Side-chain changes in a minibinder against Gibberellin-regulated protein 7

A methionine in a loop offers a flexible, greasy handle on Gibberellin-regulated protein 7 from Arabidopsis thaliana, the target of this 89-residue helical minibinder. Every structure and binding effect here is computed, not measured.

Target sequence: TISDAFGSGAVAPAPQSKDGPALEKWCGQKCEGRCKEAGMKDRCLKYCGICCKDCQCVPSGTYGNKHECACYRDKLSSKGTPKCP

Starting binder: QAIANMTDEEFDEILEQAKSAASLKKIAKKVNEEFAEEMDEEDSAIKFQIDDALAEMKEADAEQQRRLLRILRRLMRRLRRRLRRKRAQ

Predicted starting complex, target first:
């Protein structure tokens, strides 16, 4: 089994759009970084993950930079409020 | 005094006294901590808008800061009102 290579510290590039398990793992890694400074980390991870899976993108840093990911920037809650951290 | 237990008028007063991103961030943190169990999708979305506005204030000139303060106060009143109503149900 060659599982230990996956923990070597580099974040892999975004997976292809139709690979659900690989995308989910990639989004988990990106959202962990995005939500590192969040006051409500569980909520941040939840909504970042939803947005990332739809958009295959997470803005850099722990806040701001949403111009990097237009899909992520523009996602709305059911009441029209931007919903992605 | 816990933010959850203030009257709306008392909360408005602390918002009006808060003039900086740092002071508003402290208030927002207390709201998050006191109401963590009540927050739904819309509450979380409002919180993320507050965080973006706070980050924008760090680079804002005086006119932009006044605009952002009005926006932040409105968002924080809306968020707290929603959360208090959920707790009262």
């Amino acid at each position: 089994t060659i599982s230990d290579a996956f923990g070597s510290g580099a974040v892999a590039p975004a997976p292809q759009s139709k690979d659900g398990p690989a995308l989910e793992k990639w989004c988990g890694q990106k959202c962990e970084g995005r939500c590192k400074e969040a006051g409500m980390k569980d909520r941040c991870l939840k909504y970042c993950g939803i947005c990332c899976k739809d958009c295959q993108c997470v803005p850099s840093g722990t806040y701001g930079n949403k111009h990097e990911c237009a899909c992520y920037r523009d996602k709305l809650s059911s009441k029209g409020t931007p919903k992605c951290p | 005094q816990a933010i959850a237990n203030m009257t709306d008028e008392e909360f408005d007063e602390i918002l009006e006294q808060a003039k900086s991103a740092a002071s508003l961030k402290k208030i927002a943190k207390k709201v998050n901590e006191e109401f963590a169990e009540e927050m739904d999708e819309e509450d979380s979305a409002i919180k993320f808008q507050i965080d973006d506005a706070l980050a924008e204030m760090k680079e804002a000139d005086a006119e932009q800061q006044r605009r952002l303060l009005r926006i932040l106060r409105r968002l924080m009143r809306r968020l707290r009102r929603r959360l208090r109503r959920k707790r009262a149900q």

That methionine, target M40, meets binder N32 and M39. The binder's third helix supplies the remaining contacts, reaching target C44 and Y47 in a helix, Y63 and K66, and the tail from S77 to P85. Each trial alters the template, meaning the best binder so far, and is judged against it.

Trial 1 makes M39F and M76I. Loop residue M39 lies against target M40 and R43, with a backbone hydrogen bond to R43, while M76 in helix 4 has no steady partner. Predicted affinity is lower. No reliable pose emerges, so the cause cannot be traced to either change.

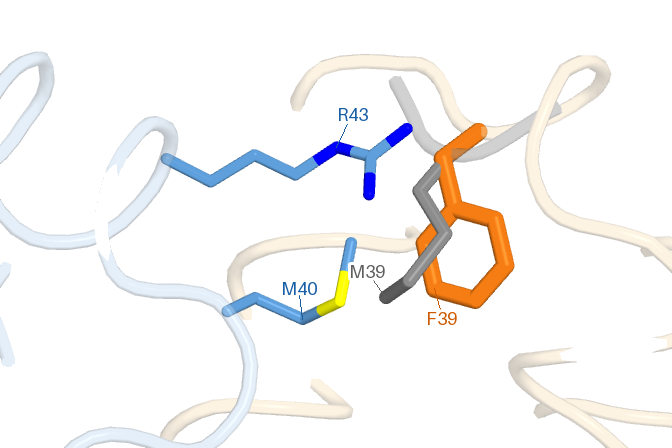
M39F beside target M40 and R43, with the old side chain gray, the new one orange and target residues blue. Here and below, any dashes link polar atoms that lie close in one sampled model; the description keeps to bonds found in a majority of the models.

Trial 2 combines E42D, F48Q and Q65R. E42 hydrogen-bonds to target S77 and T81, F48 nestles among target C44, Y47, K83 and P85, and Q65 makes no lasting contact. The predicted effect is negative, and the binder's placement becomes uncertain. Losing a well-packed ring is a plausible cause, though it is not isolated.

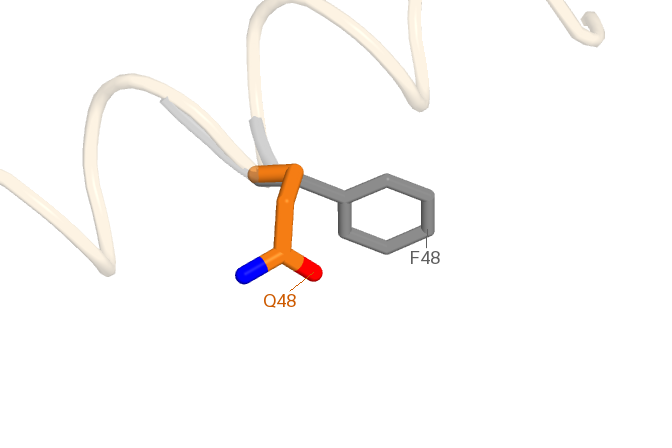
F48Q, with the template laid onto the new pose and no target residue near enough to draw.

Trial 3 tries F48Y, D52Q and K58W along helix 3. F48 occupies that same niche, D52 forms a salt bridge with target K66, and K58 is free of the target. The set is computed to be unfavorable. With no dependable pose, I can only suspect the added hydroxyl or the lost charge.

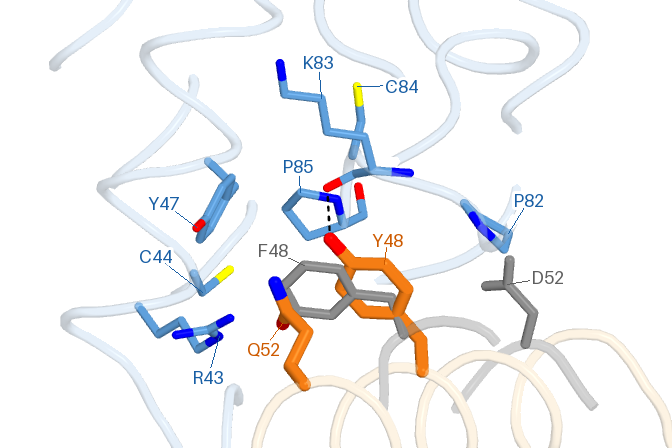
F48Y and D52Q with target R43, C44, Y47 and P82 through P85.

Trial 4 makes A4E in the N-terminal loop and R84A in helix 4, neither in steady contact with the target. The pair is predicted to be helpful and joins the template. The new residues find no partners either. A more negative binder may suit this lysine-rich target, but the contacts offer no explanation.

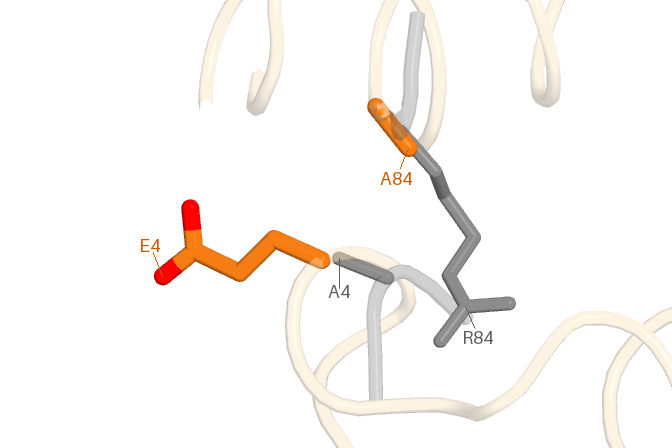
A4E and R84A, with no target residue within drawing range.

Trial 5 pairs E41G with D52E. E41, in helix 3, rests on target Y47 and S77, hydrogen-bonds to the S78 backbone and forms a salt bridge with K83; D52 pairs with target K66. Predicted affinity is much lower, with no trustworthy pose. Glycine removes a busy side chain and tends to loosen helices, making it the likelier culprit.

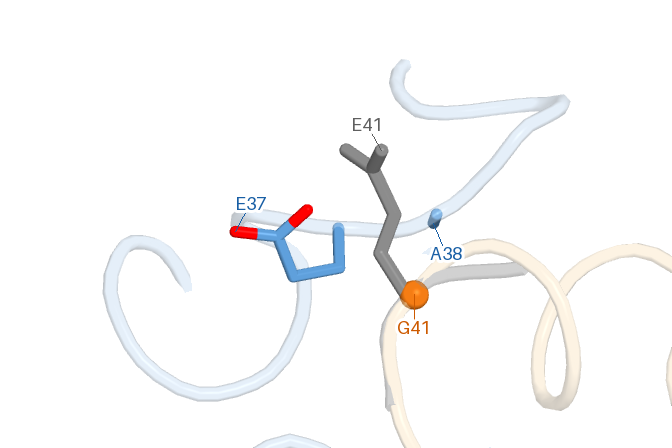
E41G near target E37 and A38, with the template laid onto the new pose.

Trial 6 introduces D40W and I46Q. D40, in the loop before helix 3, only grazes target Y47, and I46 brushes target T81. The changes are predicted to be very harmful, leaving the complex poorly defined. Such light contacts hardly explain this, though an aspartate here could stabilize the start of the helix.

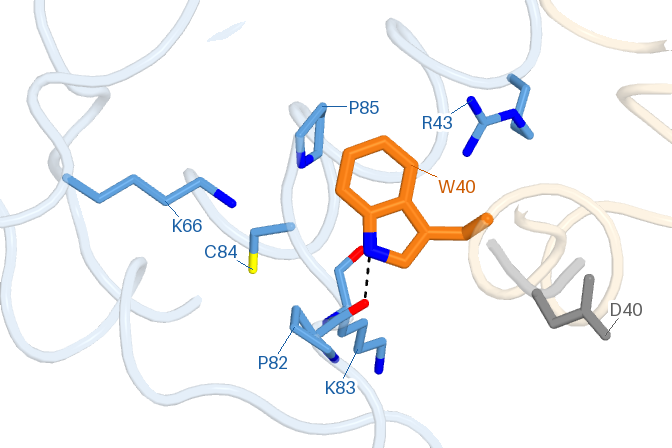
D40W with target R43, K66 and P82 through P85, the template superposed on the new pose.

Trial 7 brings together V31I, M39F and D52E. V31 in helix 2 has no steady partner, M39 makes its backbone bond to target R43, and D52 bridges to target K66. The predicted effect is strongly negative, and no pose is convincing. All three add bulk, which might disturb packing or the salt bridge's geometry.

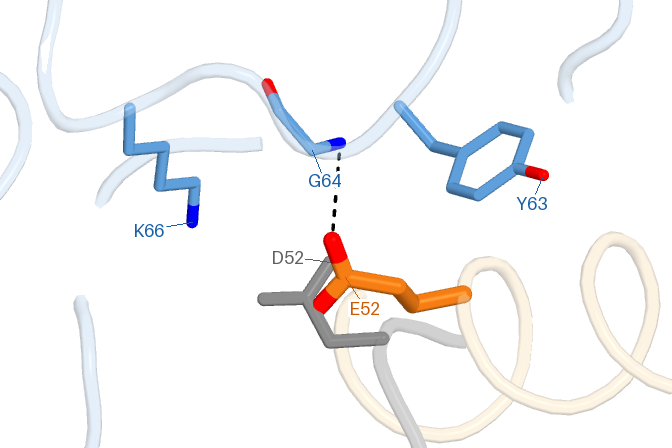
D52E beside target Y63, G64 and K66.

Trial 8 makes E41V and D51Y. E41 engages target Y47, S77, S78 and K83, whereas D51 holds nothing consistently. This is computed to be highly unfavorable, with the binder's position unresolved. Valine cannot reproduce glutamate's polar bonds, which probably matters, although the tyrosine may contribute.

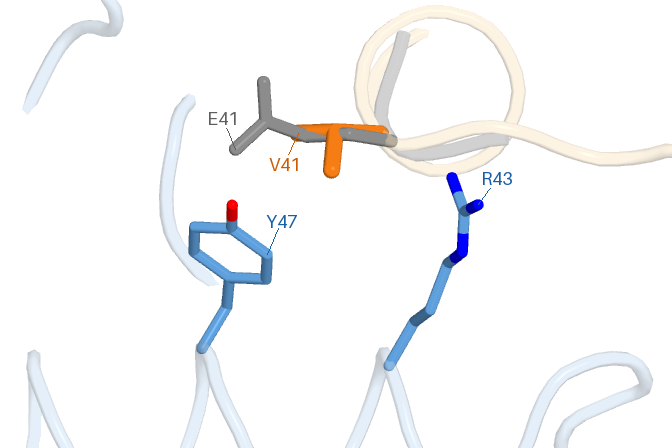
E41V near target R43 and Y47, with the template overlaid on the new pose.

Trial 9 pairs K47Q with Q65R. K47 in helix 3 leans on target M40, and Q65 in helix 4 has no regular contact. Predicted affinity is much higher, and both changes are carried forward. Neither new side chain steadily touches the target. Removing a positive charge near target M40 and R43 may ease the approach, but the two changes cannot be separated.

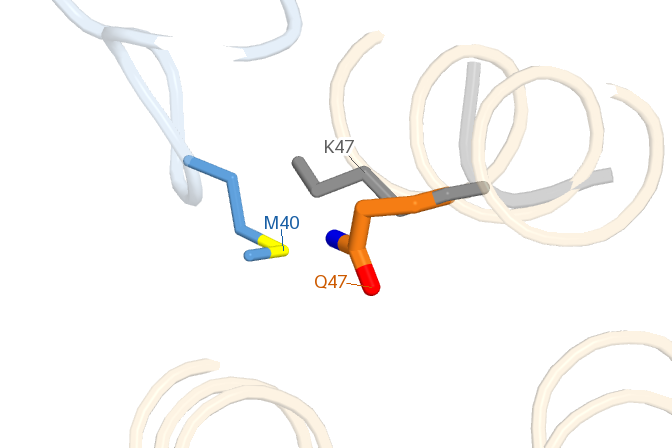
K47Q beside target M40.

Trial 10 combines E33K, M39F and M76I. Only M39 has a steady partner, target R43, through packing and a backbone bond. The combination is computed to be favorable and becomes the template. F39 now lies on target M40 and binder D51 reaches target A38, while binder S44 loses a hydrogen bond to target R43 and binder A45 leaves target K83. Aromatic rings pack well against methionine, yet M39F and M76I fared worse in trial 1, so any benefit seems to depend on E33K or the changes adopted since.

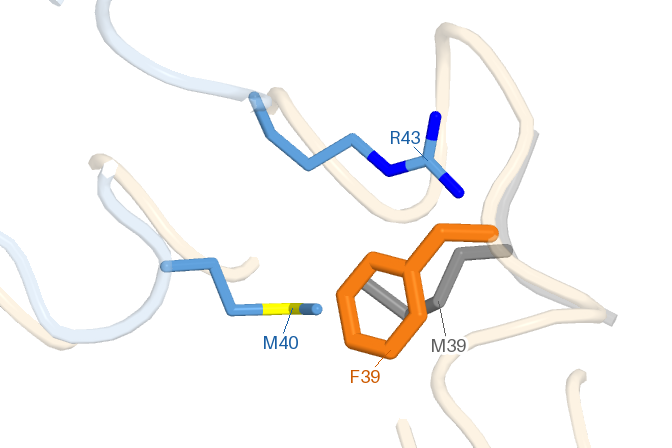
M39F with target M40 and R43.

Trial 11 tries F39G and E42D. F39 contacts target M40, and E42 bonds to target S77 and T81 while resting against K79. The predicted effect is negative. G39 merely skims target R43; binder D42 keeps target S77 and trades T81 for bonds to S78 and K79. Binder S44 regains target R43 and binder Q47 meets target M40, but binder E37 approaches the target's own D42. Lost aromatic packing and that repulsion may outweigh the new bonds.

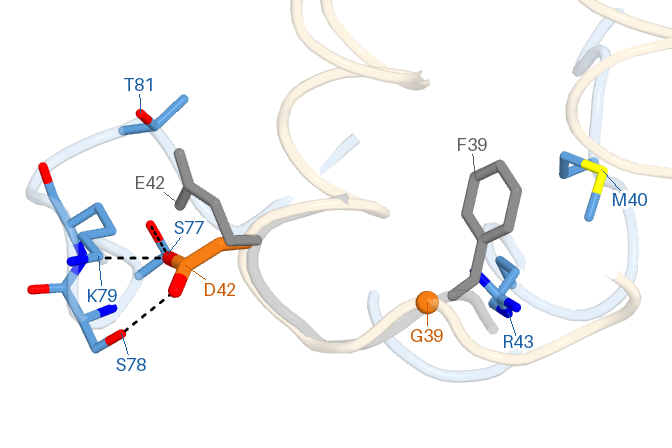
E42D and F39G with target M40, R43, S77, S78, K79 and T81.

Trial 12 makes N32I, A45N and E59F. N32 in helix 2 sits against target M40, A45 against target T81, and E59 just reaches target Y63. The trio is predicted to be very harmful and yields no credible pose. One possibility is that asparagine crowds the tail where alanine fits closely.

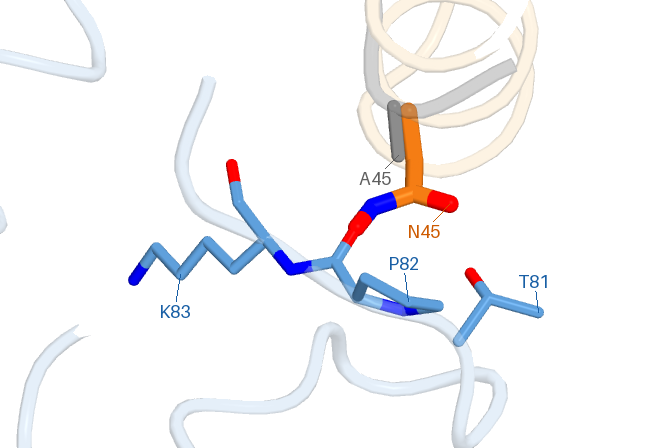
A45N beside target T81, P82 and K83.

Trial 13 introduces A22S and A28V in helix 2 and I76Y in helix 4, all at positions without steady target contacts. Predicted affinity is far lower. The new residues also stay clear, but binder K25 now bonds to target E37 and binder K29 meets target G39. These gains do not explain the loss, though they hint at shifted helix packing.

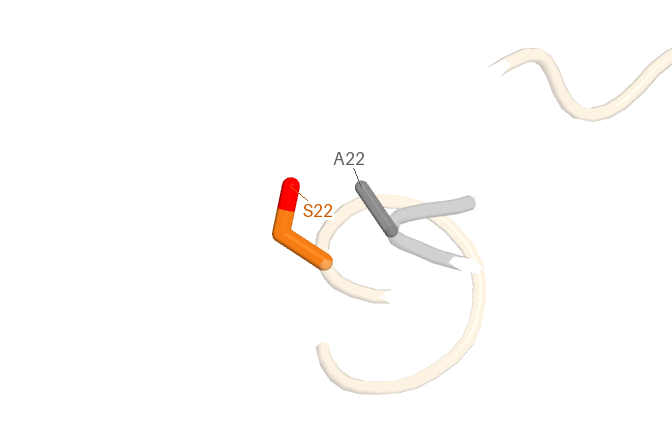
A22S, with the template laid onto the new pose and no target residue in range.

Trial 14 combines N32Y, A36Q and F48V. N32 touches target M40, A36 grazes target M40 and R43, and F48 is surrounded by target R43, C44, Y47, K83 and P85. The result is computed to be strongly unfavorable, without a settled pose. Valine is probably too short for that niche, although the two enlarged residues could also interfere.

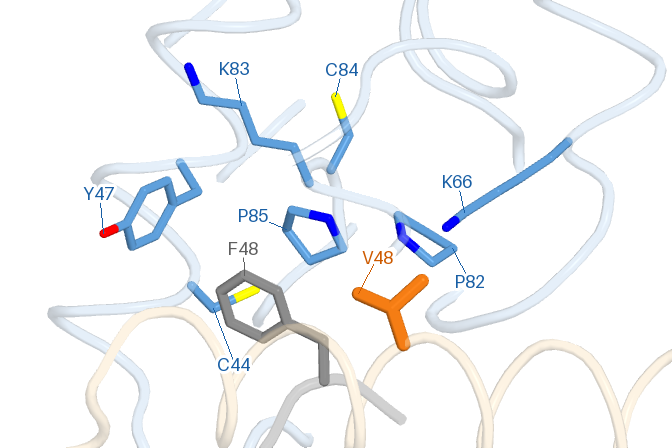
F48V with target C44, Y47, K66 and P82 through P85.

Trial 15 pairs D52E with E63A. D52 by now only brushes target Y63, and E63 in helix 4 has no steady partner. The pair is predicted to be harmless but no real gain, so the template stays. E52 lightly touches target Y63 and G64. With the K66 salt bridge already absent, there is presumably little to disturb.

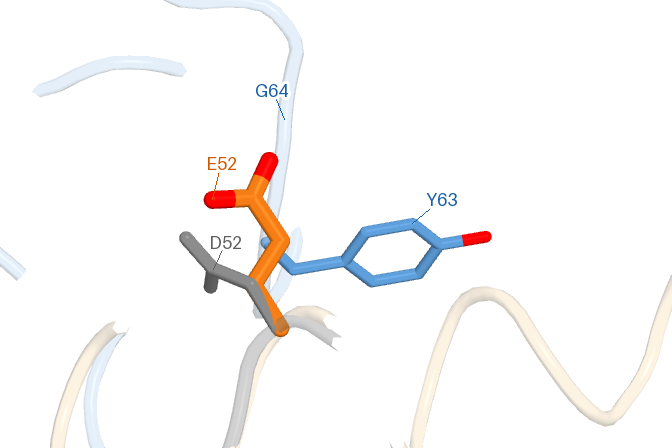
D52E beside target Y63 and G64.

Trial 16 makes A45Y, F48D and Q49S. A45 lies on target T81, F48 fills its niche between the target's helix and tail, and Q49 skims target T81 and P82. The predicted effect is sharply negative, and the binder cannot be placed reliably. Burying a carboxylate where a ring sat is likely costly, as is wedging tyrosine into alanine's space.

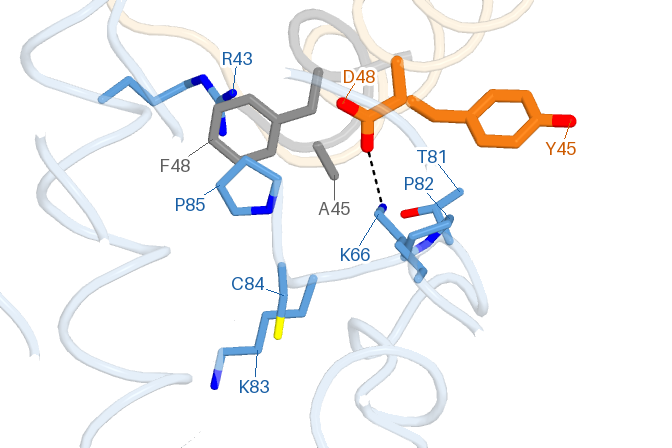
F48D and A45Y with target R43, K66 and T81 through P85.

Trial 17 tries E41Q and D52F. E41 retains target Y47, S77, the S78 backbone and the K83 salt bridge, while D52 glances off target Y63. Predicted affinity is much lower, with no well-defined complex. Glutamine keeps roughly the shape without the charge, which points to the salt bridge, but D52F may share the blame.

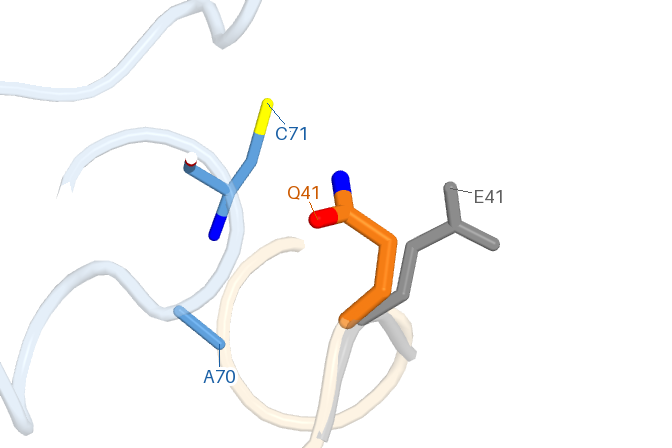
E41Q near target A70 and C71, with the template superposed on the new pose.

The best design comes from trial 10 and carries A4E, E33K, M39F, K47Q, Q65R, M76I and R84A. Its predicted affinity is much higher than the starting binder's, and its interface is modelled with confidence.

Final binder: QAIENMTDEEFDEILEQAKSAASLKKIAKKVNKEFAEEFDEEDSAIQFQIDDALAEMKEADAEQRRRLLRILRRLIRRLRRRLARKRAQ

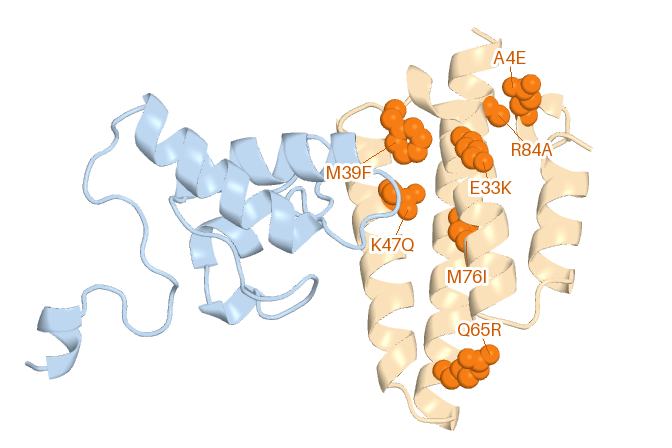
The final complex, with the target pale blue, the binder pale orange and side chains that differ from the start as orange spheres.

The predictions favor a binder whose third helix carries the interface. They favor phenylalanine at 48 between the target's helix and tail, glutamate at 41 for target K83 and the S78 backbone, glutamate at 42 for target S77 and T81, and small residues at 44 and 45 against target Y47 and T81. Around this core, binder N32 and, in this background, F39 cover target M40, binder D51 meets target A38 and G39, and binder A55 and E56 rest on target Y63. Neutral glutamine at 47 is favored in company with R65, and position 52 accepts either acid in the final setting.

The changes to avoid, each seen only alongside others, are removing the charge at 41, replacing F48 even with tyrosine, enlarging A45, putting glycine at 39, and placing bulky hydrophobic residues at 32 or 40. Positions away from the interface also deserve care, since they can move predicted affinity in either direction.